Side-chain changes in a nanobody against a phage protein

The target is a phage protein from bacteria: MTQDEYKHLEPSKCTLYSGGLKGAEAEFGKNAEAWGVNEVNFSYKGHQMERVKDVRVLSEEELKQGDISMTIVSKRLGRNFSEAERIRRVIQCIFHMVNNGHQIFAIGWINEDGTVKGGTGWAVELGKFFNRPVHVFDQDREKWFTWKGGVWVEDTPRIQYETFVGTGTRNLTDAGYKAIKELFERSFG

The starting nanobody, numbered sequentially along its chain: EVQLVESGGGVVQPGGSLRLSCAASGFDSSGYSSYWYRQAAGIERELIASILPEGYPLYVDSVKGRFTISRDNSENTMYLQMNSLRAEDTGLYYCAKQLGAEGSHPRRGRRKEYWGQGTLVTVSS

Computed backbone of the complex, before any changes:
């Protein structure tokens, strides 16, 4: 069987890379646990997390690895340096998520210019830059979109790679909670 | 045989303290993360604290500052010191440990989770 035909991956062979933050990341982690998917939650000392399972606290050296991508991606997002500094530690963790997970899933809001609102947009732009499969659930439109050919295309994505990123907004709506649950159910059910 | 046995639960007044223990046998648990969960009646089991292989503790907001997770590797035992207890802390407390899958590095492979049977904590006036 080829990757062109969907078949359910074995959950125990899959790994979610996330950050354990309140909202989307913690909810991805809960669903990973419910389905027997392995987790890695990247963090830093002093980080306030909602989900404290399978945490990897990054060393200062590992955190600095994420700084190189900061300049490259900030111009793609059109965001000023001050905003990036406010969330720098989280962006450093996001680098490690995207570096380790192939398929990118994010919950948030797609802006008119095709970027994603907030720090979530960093993960999305890194995924685009690395030519990864990128999927975003837009909480206002209440639909999944996949990045294809420079545009967002409405889709119903499934987890198709053994390594994937689950990230997104801290402000998860009821639709966002449901979208995450349905993603895992479609993928492993 | 891998076993985890919780102890130290009991009845305590609000503002009181308890120390829970989780004794492990059948393996050396020092290289693995260990967890405390709790479950109140009618609610999903909640992960509240963890301790990483290198000894770094992590807590959810509802217990941070009141609970302290620790371990004694020479006794193969993990502890949860619970201070300033509140009525909402009432529940069944479980310890859990993750071990690596057969032949796998703990970070890479499938993991088995082992659970104790729980120890009951009741906070009542």
């Amino acid at each position: 069987m080829t990757q062109d035909e969907y078949k359910h991956l074995e959950p125990s062979k899959c790994t979610l890379y996330s950050g354990g933050l309140k909202g989307a990341e913690a909810e991805f982690g809960k669903n990973a646990e419910a389905w027997g998917v392995n987790e890695v939650n990247f963090s830093y000392k002093g980080h306030q997390m909602e989900r404290v399972k399978d945490v990897r606290v990054l060393s200062e050296e590992e955190l600095k690895q994420g700084d190189i991508s900061m300049t490259i991606v900030s111009k793609r997002l059109g965001r000023n340096f001050s905003e990036a500094e406010r969330i720098r530690r989280v962006i450093q963790c996001i680098f490690h998520m995207v570096n380790n997970g192939h398929q990118i899933f994010a919950i948030g809001w797609i802006n008119e210019d095709g970027t994603v609102k907030g720090g979530t947009g960093w993960a999305v732009e890194l995924g685009k830059f690395f030519n990864r499969p990128v999927h975003v659930f837009d909480q206002d439109r209440e639909k999944w979109f996949t990045w294809k050919g420079g545009v967002w295309v409405e889709d119903t994505p499934r987890i198709q790679y053994e390594t994937f990123v689950g990230t997104g907004t801290r402000n998860l709506t009821d639709a966002g909670y449901k979208a995450i649950k349905e993603l895992f159910e479609r993928s492993f059910g | 045989e891998v076993q985890l046995v919780e102890s130290g639960g009991g009845v305590v007044q609000p503002g009181g303290s308890l120390r829970l223990s989780c004794a492990a046998s059948g393996f050396d648990s020092s290289g693995y993360s260990s967890y405390w969960y709790r479950q109140a009646a009618g609610i999903e089991r909640e992960l509240i604290a963890s301790i990483l292989p290198e000894g770094y503790p992590l807590y959810v907001d509802s217990v941070k500052g009141r609970f302290t997770i620790s371990r004694d590797n020479s006794e193969n035992t993990m502890y949860l010191q619970m201070n300033s207890l509140r009525a909402e802390d009432t529940g069944l407390y479980y310890c859990a440990k993750q071990l690596g899958a057969e032949g796998s590095h703990p970070r890479r492979g499938r993991r088995k989770e082992y659970w104790g049977q729980g120890t009951l904590v009741t906070v009542s006036s």

The structures and shifts in binding described here are all computed, not measured.

1. Q98H leaves computed binding about where it was, so the starting design remains the baseline. In CDR3, glutamine and histidine alike only graze the target's Lys53 and Asp54. Elsewhere, binder Tyr37 loses its hydrogen bond to target Lys53 and binder Arg110 stops resting on target Ser12, at no evident cost.

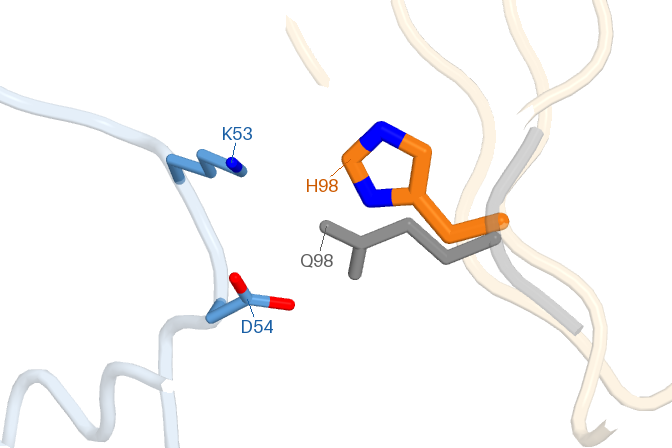
Q98H beside target Lys53 and Asp54, with the old side chain gray, the new one orange and target residues blue. Here and below, any dashes link polar atoms that lie close in one sampled model; a bond that most other predictions lack is treated as absent in the text.

2. Q98W, R110L and R111N together come out behind in the prediction. Of these CDR3 residues, Arg110 lies against target Ser12 in the baseline, while the others make only glancing contact. The model cannot place the variant reliably, so the contacts do not reveal whether added bulk or lost charge matters.

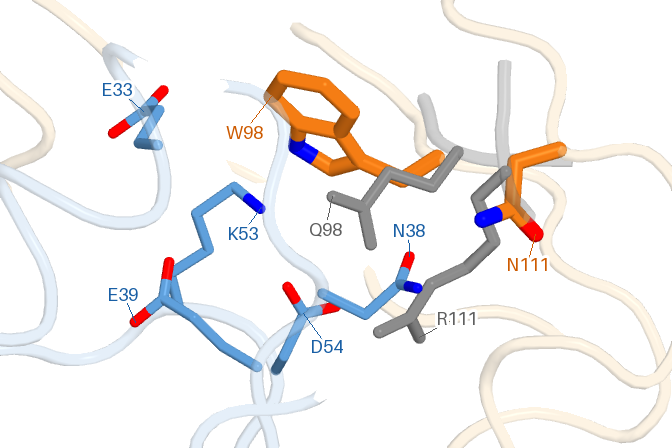
Q98W and R111N with target Glu33, Asn38, Glu39, Lys53 and Asp54.

3. With S50G and L52P, both in CDR2, computed binding goes down. In the baseline, Ser50 hydrogen-bonds to the backbone of target Val52, and Leu52 covers target Val55 and Val57. The variant has no dependable pose. Glycine lacks the hydroxyl, and proline has less reach and constrains the loop, so either could contribute.

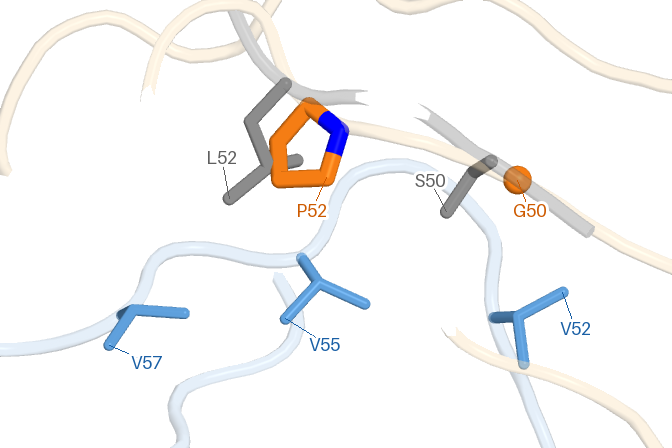
S50G and L52P near target Val52, Val55 and Val57.

4. S50W alone is predicted to impair binding. It replaces the small serine bonded to the backbone of target Val52, and the model no longer settles on a complex. An indole ring is probably too large to sit so near the target's main chain.

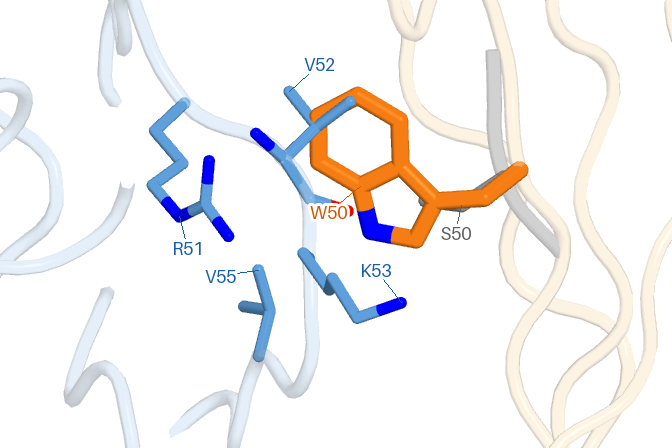
S50W laid onto the baseline pose, with target Arg51, Val52, Lys53 and Val55.

5. The variant carrying Y35Q and R111T is less likely to bind, by the model. Tyr35 in CDR1 leans on target Lys53 and hydrogen-bonds to the backbone of target Asp54, whereas binder Arg111 only skims the surface. That makes the lost ring the likelier cause, though the changes are not separated and the new pose is uncertain.

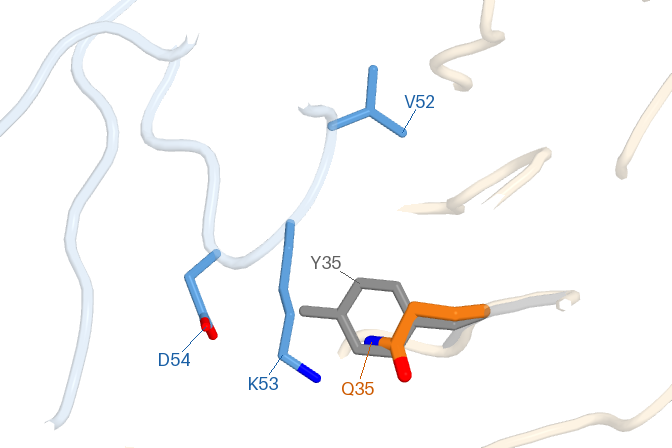
Y35Q laid onto the baseline pose, with target Val52, Lys53 and Asp54.

6. S50N, R107P and E113Y come out ahead in the prediction and become the baseline. Binder Asn50 keeps the bond to the backbone of target Val52. In CDR3, Pro107 removes a positive charge near target Arg56 and nestles against target Asn38 and Val40. Tyr113 trades a salt bridge with target Lys53 for packing on that lysine and hydrogen bonds to it and target Asp54. The backbone of binder residues 109 to 111 also gains bonds to target Ser12 and Asn38, while binder Tyr37 loses its bond to Lys53. Relief of charge repulsion may help, but no single change can take the credit.

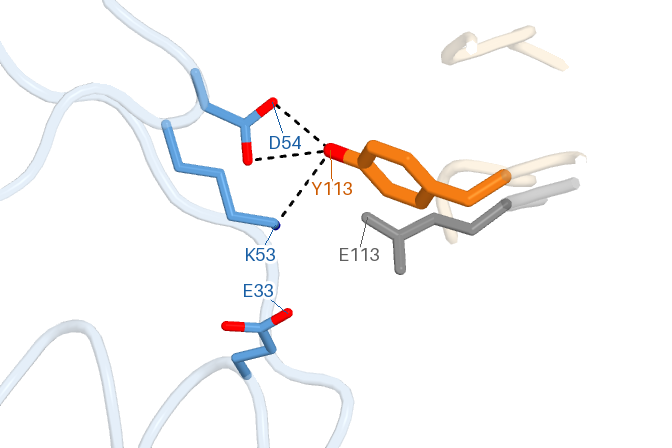
E113Y with target Glu33, Lys53 and Asp54.

7. L58G sends computed binding sharply down. Leu58 in CDR2 spans target Val52 and Val55, and with glycine there the model finds no convincing arrangement. These valines appear to need a hydrophobic partner, and glycine has no side chain to offer.

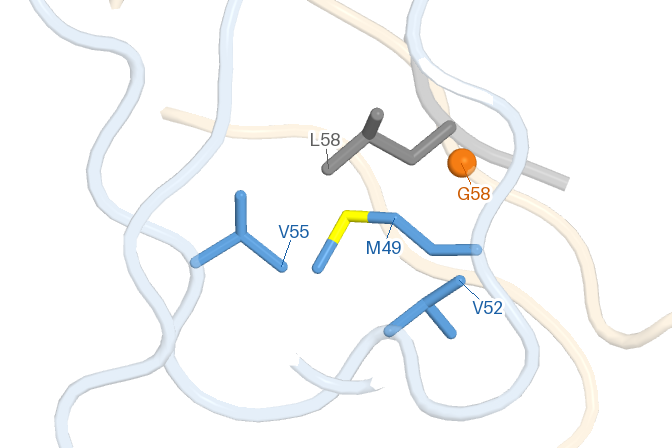
L58G with target Met49, Val52 and Val55.

8. Y113E, which restores the starting glutamate, is predicted to improve binding and is carried forward alongside Asn50 and Pro107. The salt bridge to target Lys53 returns, as does binder Tyr37's hydrogen bond to it, although CDR3 gives up contacts with target Ser12 and one bond to target Asn38. A complementary charge seems to suit the lysine better than tyrosine does here, so the gain in variant 6 probably comes from S50N, R107P or both.

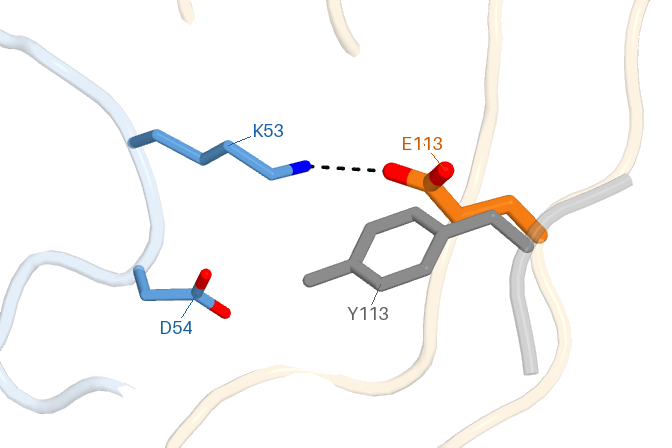
Y113E with target Lys53 and Asp54.

9. Y35F falls behind the baseline in the prediction. Both rings lie against target Lys53, and the tyrosine's earlier hydrogen bond is not evident in this baseline, so the contacts do not explain the drop. The hydroxyl nevertheless seems to matter, since nothing else differs.

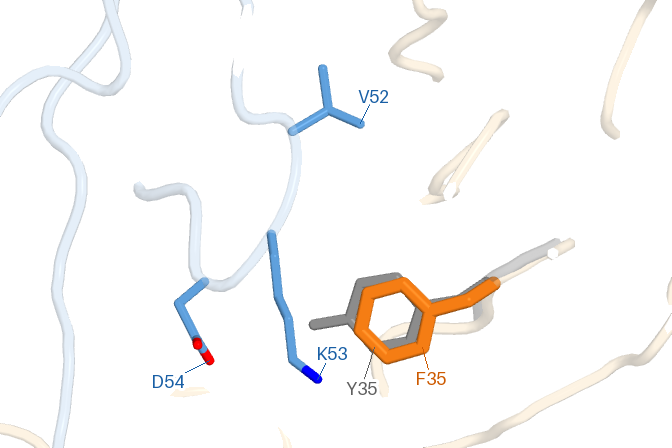
Y35F with target Val52, Lys53 and Asp54.

10. Combining Y35R, Y56R and L58I makes the nanobody far less likely to bind, by the model, and leaves its placement unresolved. In the baseline, Tyr56 of CDR2 rests on target Lys45 and Val57 and bonds to the backbone of target Gly46. Each new arginine thus replaces a ring beside a target lysine, plausibly swapping packing for repulsion. The isoleucine may add to the loss.

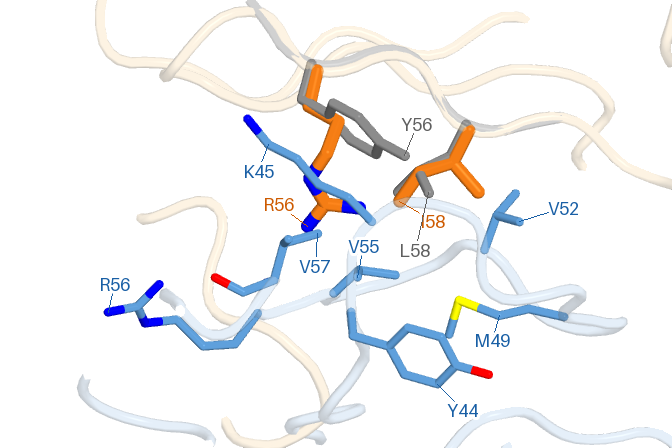
Y56R and L58I laid onto the baseline pose, with target residues including Lys45, Val52, Val55 and Val57.

11. Computed binding drops with L58I, Y59G and R110K. Binder Ile58 still reaches target Val52 and Val55, and neighboring position 59 stays marginal. Binder Lys110 loses the arginine's light contacts, and the bond from binder Tyr37 to target Lys53 disappears. Glycine might loosen CDR2, but these small differences point to no clear cause.

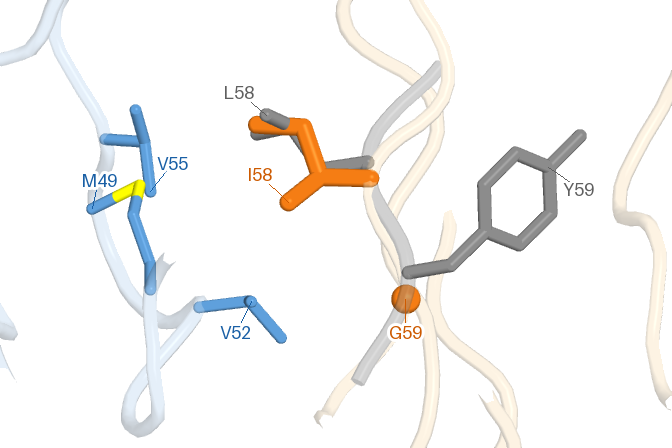
L58I and Y59G with target Met49, Val52 and Val55.

12. Y35R with P106T comes out far behind in the prediction. The changes remove the ring on target Lys53 and a CDR3 proline that sits against target Thr15, and no trustworthy pose emerges. As in variant 10, arginine beside lysine is a reasonable suspect, though again it is not tested alone.

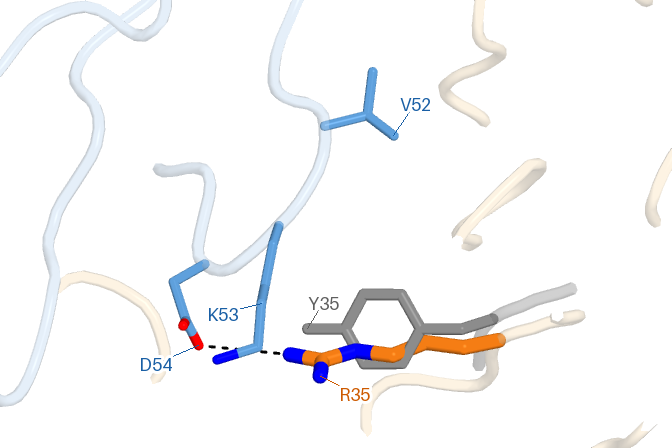
Y35R with target Val52, Lys53 and Asp54.

13. Y35E and R108D are predicted to impair binding severely. Binder Glu35 does form a salt bridge with target Lys53, while position 108 has no lasting contact before or after. The nanobody shifts, bringing its Gln98, Ala101 and Glu102 against target Lys53, Asp54 and Arg56, respectively. A charge pair apparently cannot stand in for the tyrosine, although R108D may share the blame.

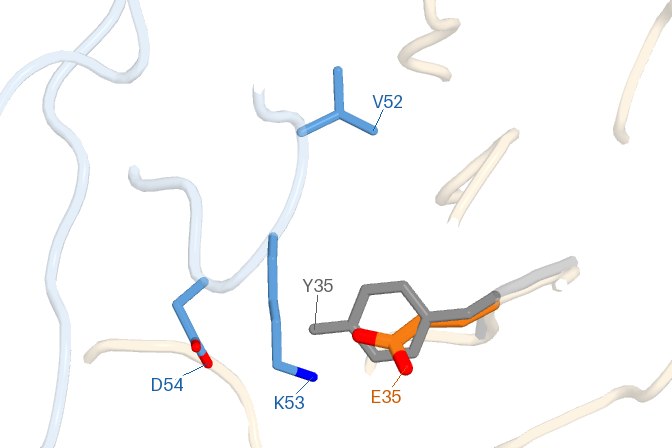
Y35E with target Val52, Lys53 and Asp54.

14. With A101L and S104G in CDR3, computed binding goes up, and both changes enter the baseline. Where alanine only brushes target Arg56, Leu101 fits against target Val40, Asp54 and Arg56. Gly104 gives up the serine's hydrogen bonds to target Tyr17 and Asn100. Elsewhere, binder Gln98 replaces Tyr37 as a hydrogen-bond partner of target Lys53, binder Asn50 closes on target Val52, and binder Leu52 leaves target Val57. The extra nonpolar surface may outweigh the lost bonds, perhaps with glycine letting the loop adjust.

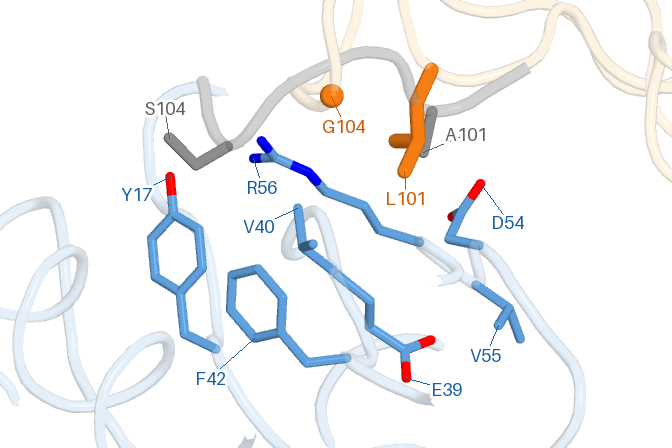
A101L and S104G with target residues including Tyr17, Val40, Asp54 and Arg56.

15. Q98K and H105R come out about level in the prediction, and the baseline stands. Binder Lys98 loses the glutamine's hydrogen bond to target Lys53, and Arg105 loses the histidine's faint contacts. Binder Tyr35 and Glu113 also disengage from Lys53, while Glu113 no longer sits near the like-charged target Glu33. The contacts do not explain why these losses cost so little.

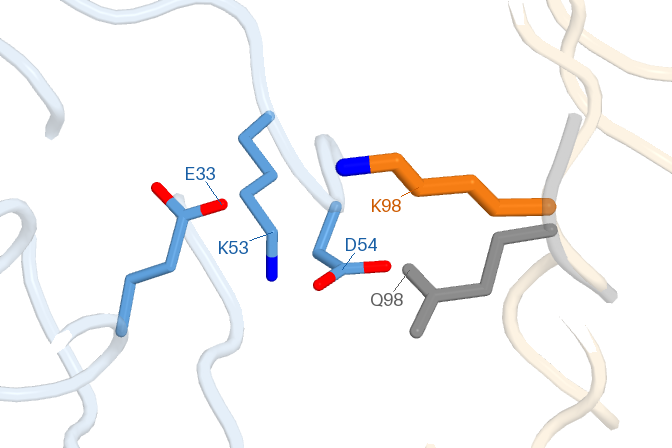
Q98K with target Glu33, Lys53 and Asp54.

The best design overall is variant 14, which carries S50N, A101L, S104G and R107P. It comes out far ahead of the start in the prediction, with moderate confidence in the modelled interface.

Its sequence: EVQLVESGGGVVQPGGSLRLSCAASGFDSSGYSSYWYRQAAGIERELIANILPEGYPLYVDSVKGRFTISRDNSENTMYLQMNSLRAEDTGLYYCAKQLGLEGGHPPRGRRKEYWGQGTLVTVSS

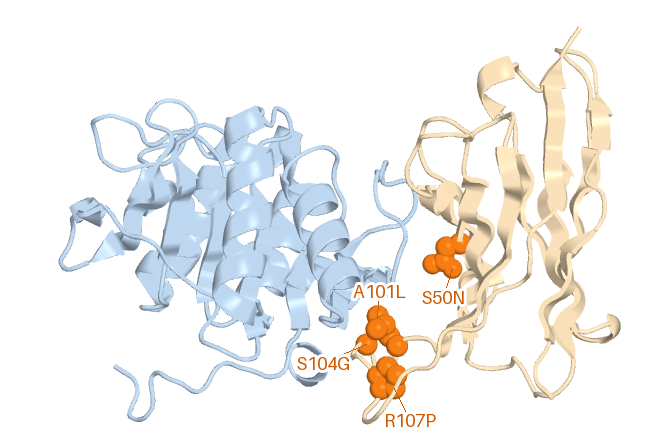
The final complex, with the target pale blue, the binder pale orange and side chains that differ from the start as orange spheres.

The predictions favor a binder that grips the target from Val52 to Val57. Target Lys53 is best met by tyrosine at binder position 35 and glutamate at 113, with a seemingly dispensable hydrogen bond from Gln98. The target's valines call for hydrophobic cover, supplied by binder Leu47, Tyr56 and Leu58, while a compact polar residue at 50 bonds to the target backbone.

In CDR3, the favored combination has leucine at 101, glycine at 104 and proline at 107, though none is tested alone. Binder Pro106 then lies across target Thr15, Asn38 and Val40, and binder Arg111 forms a salt bridge with target Asp54. The predictions argue against replacing binder Tyr35, even with phenylalanine, and against tryptophan at 50 or glycine at 58. More tentatively, they disfavor arginines facing the target's Lys45, Lys53 or Arg56.